The target was methylated-DNA--[protein]-cysteine S-methyltransferase.

Target sequence: MTNFSEHALEVTKRIPKGKVATYADIAKAAGSPKAARAVGSALRKNKNLIIIPCHRVVRSDGFVGCYSGKGDKTGLLVAEGVAVVNGRVELARYKCRLEQIID

Starting nanobody, numbered sequentially: QVQLQESGGGLVQAGGSLRLSCAASGNDFRILLGGWYRQAPGKEREFVASIEEGGDTNYADSVKGRFTISRDNAKNTVYLQMNSLKPEDTAVYYCAVIAKPLSGGAPADVYWGQGTQVTVSS

Modelled complex:
Amino acid sequence: MTNFSEHALEVTKRIPKGKVATYADIAKAAGSPKAARAVGSALRKNKNLIIIPCHRVVRSDGFVGCYSGKGDKTGLLVAEGVAVVNGRVELARYKCRLEQIID
Amino acid sequence: QVQLQESGGGLVQAGGSLRLSCAASGNDFRILLGGWYRQAPGKEREFVASIEEGGDTNYADSVKGRFTISRDNAKNTVYLQMNSLKPEDTAVYYCAVIAKPLSGGAPADVYWGQGTQVTVSS
């Protein structure tokens, strides 16, 4: 695991329950603002889903991602009180502030 | 609230087997994700295995093929069958769940057990 991947996972831990962050937000907070795709790779490889809440990371348009029915990001978000409509989260309502996940 | 009680730990010779159980109790709830973690002395707690509500499983590379996670929804219990045990599997094993209370509208949360010692002798 690279140092950036480790930082991205550490930043992801800080996303509050009931909130989301975008891949770009994680990339900025992890020190490489242009590396949103690398954030996606780090989160996809992460198996530690109870400690690292990868389900709280969404696209910049609010899209949660493909529903598999089993590692269901949508189901976890809804269970935490985040509304998901047509596969998307309303970022104006649910996106955490960058300050909450930096450092 | 959900309470977790682990059992099944102990001392076993290398090559042996143990089965850990994690019984979840409390007022009406669903287990959305069940998992096992472990912590050896001087090390960080590490992921071992997880099982989703629909039955899909995931494993740390170090235990894949030797450990099997399962769940019994009727008993609200998560199991870890540990076969071909090695001295490096020695650790305190912690059960964890993401659970959604069904009453009161409370959001899902993470619950942890207190841990059970597994010691594998050579």
């Amino acid at each position: 695991m690279t140092n950036f991947s480790e930082h991205a996972l550490e930043v992801t831990k800080r996303i509050p329950k009931g909130k989301v962050a975008t891949y770009a937000d994680i990339a900025k907070a992890a020190g490489s603002p242009k590396a949103a795709r690398a954030v996606g790779s780090a989160l996809r490889k992460n198996k530690n889903l109870i400690i690292i809440p990868c389900h709280r990371v969404v696209r910049s348009d609010g899209f949660v991602g493909c529903y598999s029915g089993k590692g269901d990001k949508t189901g976890l978000l809804v269970a935490e009180g985040v509304a998901v409509v047509n596969g998307r989260v309303e970022l104006a309502r649910y996106k955490c502030r960058l300050e909450q996940i930096i450092d | 609230q959900v309470q977790l009680q682990e059992s099944g730990g102990g001392l076993v010779q290398a090559g042996g087997s143990l089965r850990l159980s994690c019984a979840a109790s409390g007022n009406d709830f669903r287990i959305l994700l069940g998992g096992w973690y472990r912590q050896a002395p001087g090390k960080e707690r590490e992921f071992v295995a997880s099982i989703e509500e629909g039955g899909d499983t995931n494993y740390a590379d170090s235990v894949k093929g030797r450990f099997t996670i399962s769940r019994d929804n009727a008993k609200n219990t998560v199991y870890l069958q540990m076969n071909s045990l090695k001295p490096e599997d020695t650790a305190v094993y912690y059960c964890a769940v993401i659970a959604k209370p069904l009453s009161g509208g409370a959001p899902a949360d993470v619950y942890w057990g207190q841990g059970t010692q597994v010691t594998v002798s050579s």

All structures and binding outcomes here were computed, and none was measured experimentally.

## Mutant 1: D109E

The D109E mutant was predicted to bind far less tightly than the starting design, the first baseline. D109, in CDR3, had formed a salt bridge with target K17, and the mutant yielded no reliable pose. Glutamate keeps the charge but adds a methylene, so the site may be sensitive to reach.

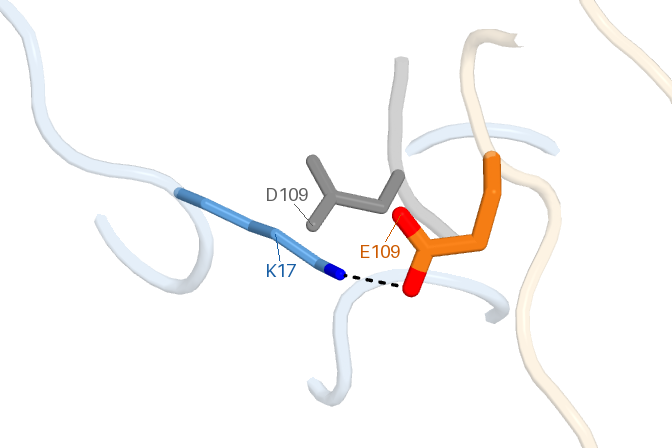
D109E and target K17, with the old side chain gray, the new one orange and target residues blue. Throughout, dashed lines are the polar contacts of just the one model drawn; the description keeps to bonds found in a majority of the models.

## Mutant 2: P107Q

P107Q left predicted affinity about unchanged. Proline and glutamine both rested against target E80, suggesting that this CDR3 contact did not need the rigid ring. P107 stayed.

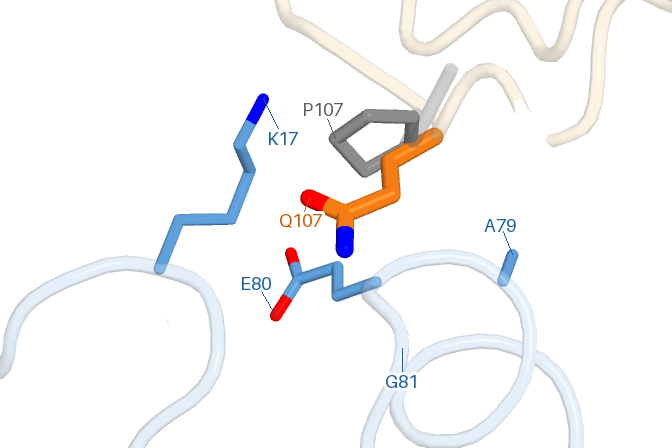
P107Q with target K17, A79, E80 and G81.

## Mutant 3: L32R and N58Q

The modelled effect of L32R with N58Q was strongly detrimental. In CDR1, L32 had lain against target L76, whereas arginine only grazed target D72. In CDR2, Q58 kept little of asparagine's contact with target K47. The pose shifted, adding some contacts but breaking hydrogen bonds from binder Y37 and E52 to target N48 and G71, respectively. Losing a hydrophobic pairing plausibly hurt, though neither change was tested alone.

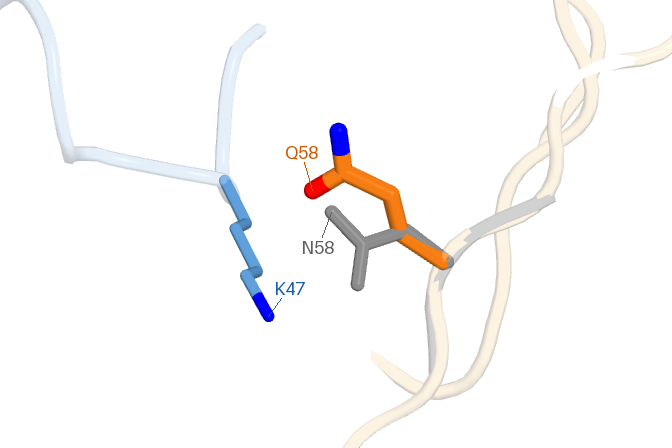
N58Q and target K47, with the old binder laid onto the new pose.

## Mutant 4: G54S and D109E

Relative to the baseline, G54S with D109E made a much poorer predicted binder, with no dependable pose. G54, in CDR2, had made no steady target contact. D109E had already done comparable damage alone, so serine evidently offered no rescue.

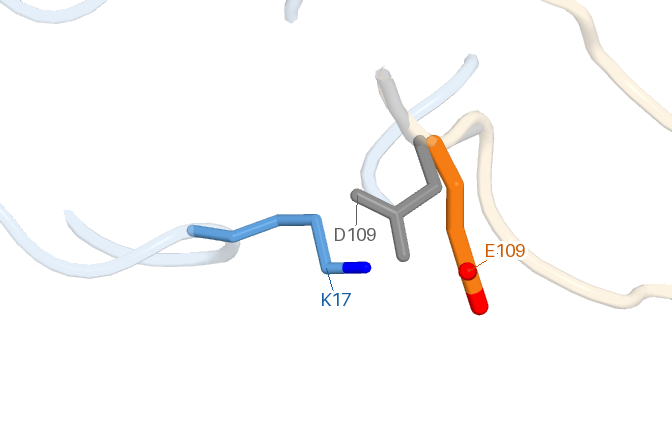
D109E and target K17, with the mutant laid onto the earlier pose.

## Mutant 5: G34A and T57N

G34A with T57N was computed to enhance affinity and became the baseline. CDR1 position 34 brushed target I50 before and after, while CDR2 position 57 had no steady contact either way. An unfavorable approach of binder K64 to target K47 disappeared, though it returned in later baselines. Alanine may have steadied the backbone, but the contacts did not clearly explain the gain.

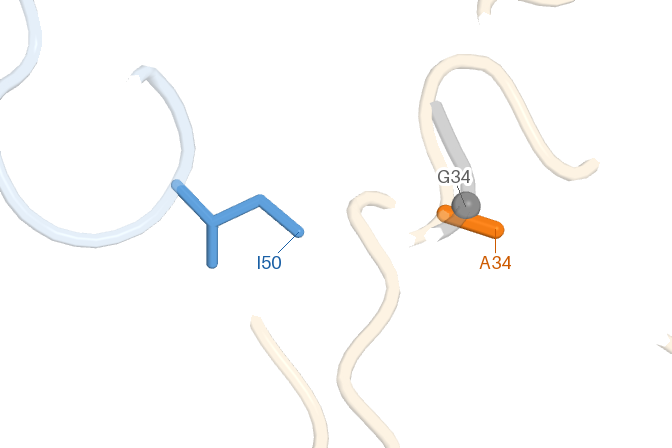
G34A beside target I50.

## Mutant 6: S50N

The S50N mutant was expected to bind far less tightly than the baseline. This CDR2 serine had scarcely reached target K47, and asparagine hydrogen-bonded to that residue's backbone. However, the pose moved, separating binder L32 from target L76 and binder Y37 from target N48. New contacts, including a salt bridge from binder E44 to target K13, apparently could not compensate.

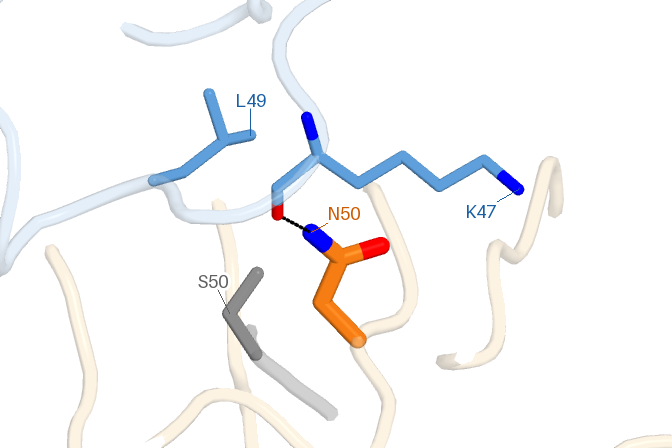
S50N with target K47 and L49.

## Mutant 7: E52A

E52A raised predicted affinity and was carried forward. The CDR2 glutamate had leaned on target K70 and hydrogen-bonded to the G71 backbone, whereas alanine only skimmed G71. Perhaps fitting and desolvating a long acidic side chain beside this loop had cost more than its bond repaid.

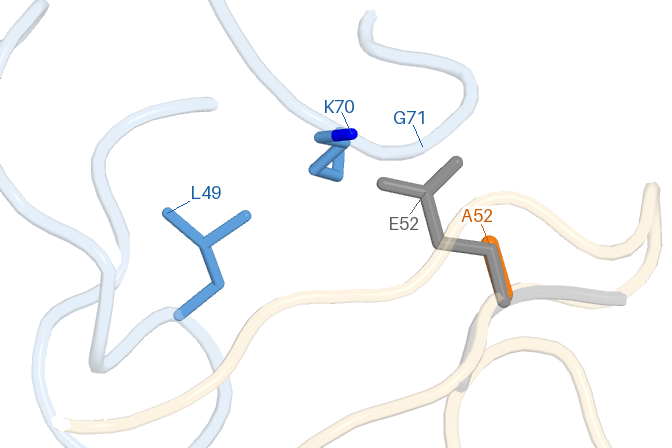
E52A with target L49, K70 and G71.

## Mutant 8: L32G and A52D

The predicted effect of L32G with A52D was severely detrimental, and no trustworthy pose emerged. Glycine removed the side chain that had met target L76, while aspartate put an acid back near target G71. Either could have been responsible.

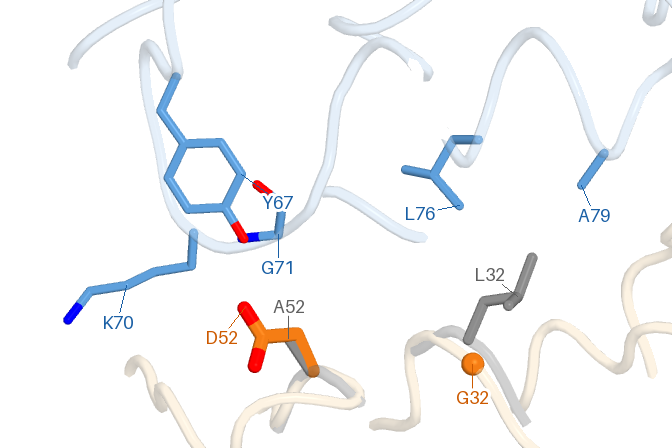
A52D and L32G near target K70, G71 and L76, with the mutant laid onto the earlier pose.

## Mutant 9: V110I

Compared with the baseline, V110I gave a roughly equivalent binder in the model. Both branched hydrophobic side chains sat against target I50, so an extra carbon at this CDR3 position seemed tolerated but unnecessary. V110 stayed.

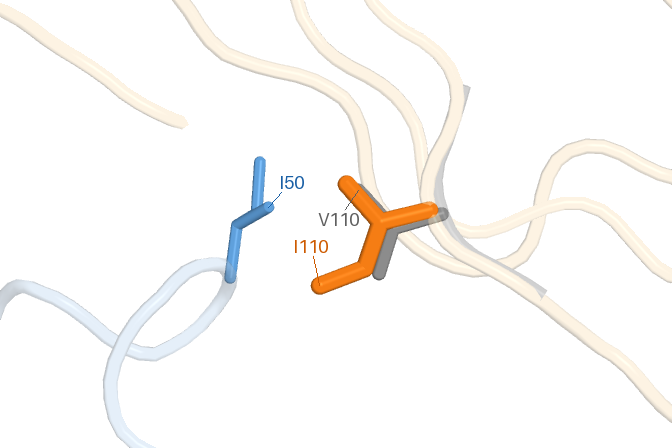
V110I against target I50.

## Mutant 10: A52S and D56Q

A52S with D56Q was predicted to enhance affinity and became the baseline. S52 remained small, lightly touching target K70 and G71. D56, also in CDR2, had only grazed those residues, but glutamine settled against target G69 and hydrogen-bonded to the G71 backbone. Binder N58 gained a bond to the G69 backbone. Amides suit exposed backbone groups, which could explain the gain, although the changes were not separated.

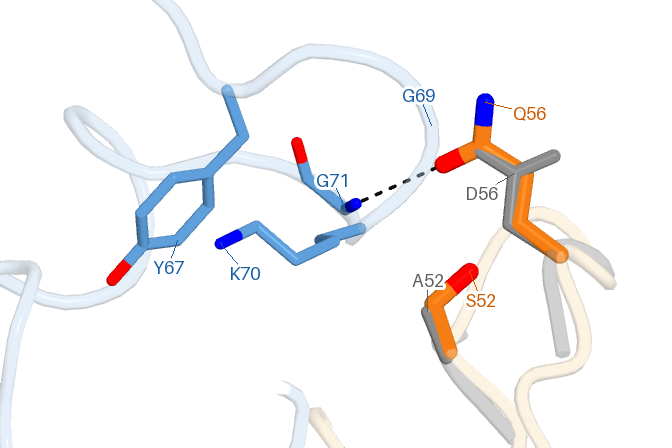
D56Q and A52S with target Y67, G69, K70 and G71.

## Mutant 11: Q56F and D109R

The mutant carrying Q56F and D109R was expected to bind less tightly than the baseline. Phenylalanine covered target G69 and K70 but could not hydrogen-bond to G71, and binder N58 lost its bond to G69. R109 replaced the salt bridge to target K17 with neighboring positive charges. Both changes plausibly contributed.

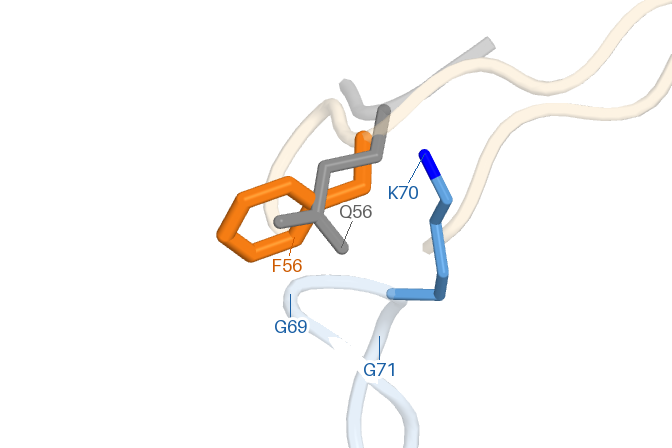
Q56F with target G69, K70 and G71.

## Mutant 12: Q56D and K100L

Q56D with K100L kept modelled affinity about the same and was not adopted. Aspartate now contacted target G69 and K70 and preserved the G71 backbone bond, so that bond did not require glutamine. In CDR3, leucine met target A79 as lysine had, suggesting a contact that depended little on charge.

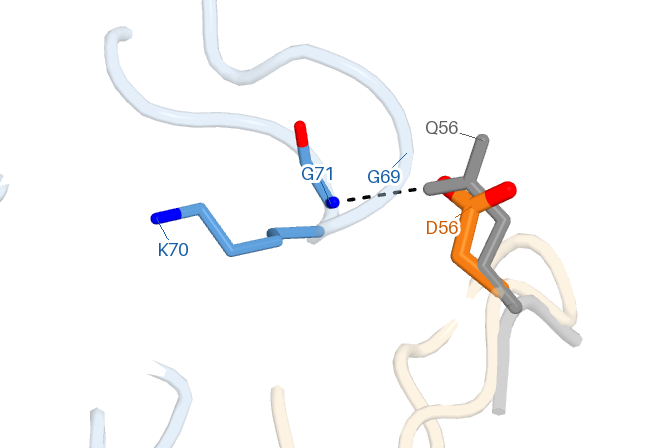
Q56D with target G69, K70 and G71.

## Mutant 13: I98M and A108Y

The computed effect of I98M with A108Y, both in CDR3, was strongly detrimental. I98 had bridged target I50 and L76, but methionine retained only I50. Y108 kept alanine's backbone bonds to target K17 and A79 and added hydrogen bonds to target H55, R56 and E80. Meanwhile, binder Q56 and N58 lost their bonds to target G71 and G69. The altered CDR3 may have pulled CDR2 away, outweighing the new bonds.

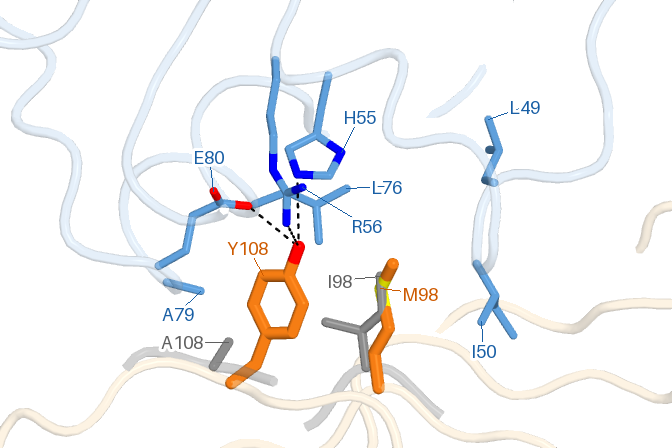
A108Y and I98M with target I50, H55, R56, L76, A79 and E80.

## Mutant 14: S52D and Q56D

Against the baseline, S52D with Q56D made a poorer predicted binder. D52 only brushed target K70, D56 had no steady contact, and binder N58 lost its bond to target G69. Separating binder K64 from target K47 did not offset this. Since Q56D had been tolerated alongside S52 and L100, the likelier cause was D52, or repulsion between the two aspartates.

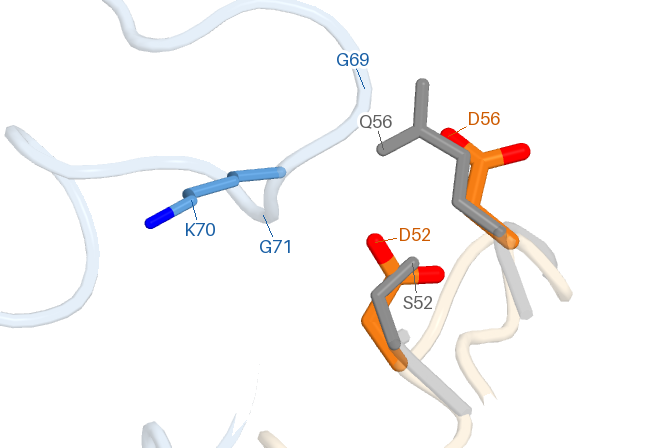
Q56D and S52D with target G69, K70 and G71.

## Mutant 15: V97Q and I98T

V97Q with I98T was predicted to reduce affinity sharply. In CDR3, Q97 lost valine's slight contact with target I50, and the smaller, polar T98 hardly reached target I50 and L76. Binder Q56 and N58 again lost their hydrogen bonds, suggesting that this hydrophobic contact helped hold CDR2 in place.

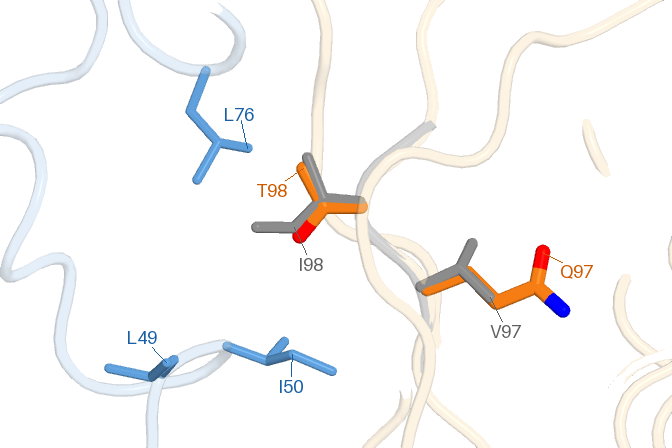
I98T and V97Q with target L49, I50 and L76.

## Mutant 16: G35M and I98K

The mutant with G35M and I98K was expected to bind far less tightly than the baseline, and no credible pose was found. G35, in CDR1, had just touched target I50, so methionine may have crowded it. Lysine would have placed a charge against the hydrophobic target I50 and L76.

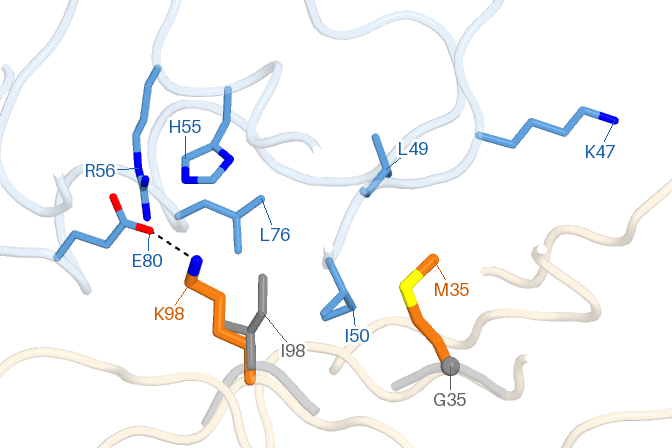
I98K and G35M near target I50 and L76, among other residues.

## Mutant 17: L33V

L33V left predicted affinity essentially unchanged. This CDR1 leucine had contacted target L49 and I50, whereas valine contacted I50 and L76, apparently an even hydrophobic trade. L33 stayed.

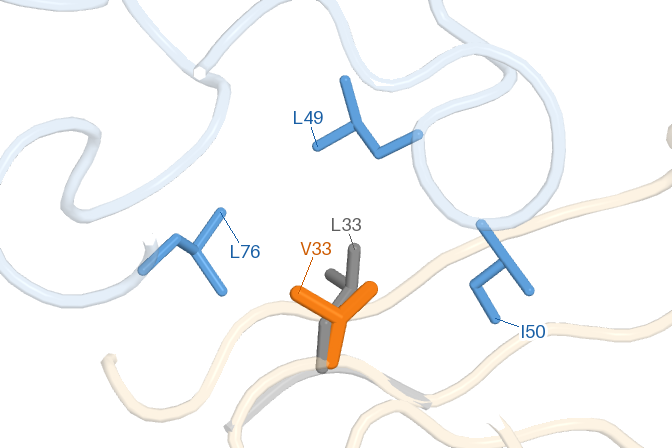
L33V with target L49, I50 and L76.

## Final design

Mutant 10 was the best overall, with a confidently modelled interface and far better predicted binding than the start. It carried G34A, E52S, D56Q and T57N.

Final sequence: QVQLQESGGGLVQAGGSLRLSCAASGNDFRILLAGWYRQAPGKEREFVASISEGGQNNYADSVKGRFTISRDNAKNTVYLQMNSLKPEDTAVYYCAVIAKPLSGGAPADVYWGQGTQVTVSS

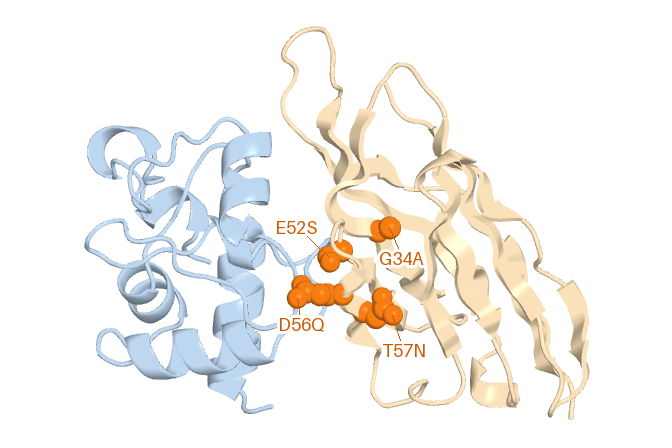
The final complex, with the target pale blue, the binder pale orange and side chains differing from the start as orange spheres.

## What the target wanted

The predictions favored hydrophobic cover for target L49, I50, I51 and L76, supplied by binder L32, L33, A96, I98, V110 and W112. Conservative changes were tolerated at 33 and 110. Every mutant altering L32 or I98 was predicted to be far worse, though each carried a second change.

Binder Y37, F47, Y59 and D61 held target K47 and N48 through aromatic contacts, hydrogen bonds and a salt bridge, untested by direct changes. Beside the target's G69–G71 loop, the models preferred alanine or serine at binder 52, with polar side chains at 56 and 58 bonding to the target backbone. In CDR3, they favored aspartate at 109 for target K17 and retained A108 with its backbone bonds, while 100 and 107 appeared more permissive.

The predictions argued against lengthening D109 or S50 and against acids at 52, and less certainly against reversing the charge at 109 or adding bulk at 35 or 108. Extra hydrogen bonds did not improve predicted binding when established contacts were lost in exchange.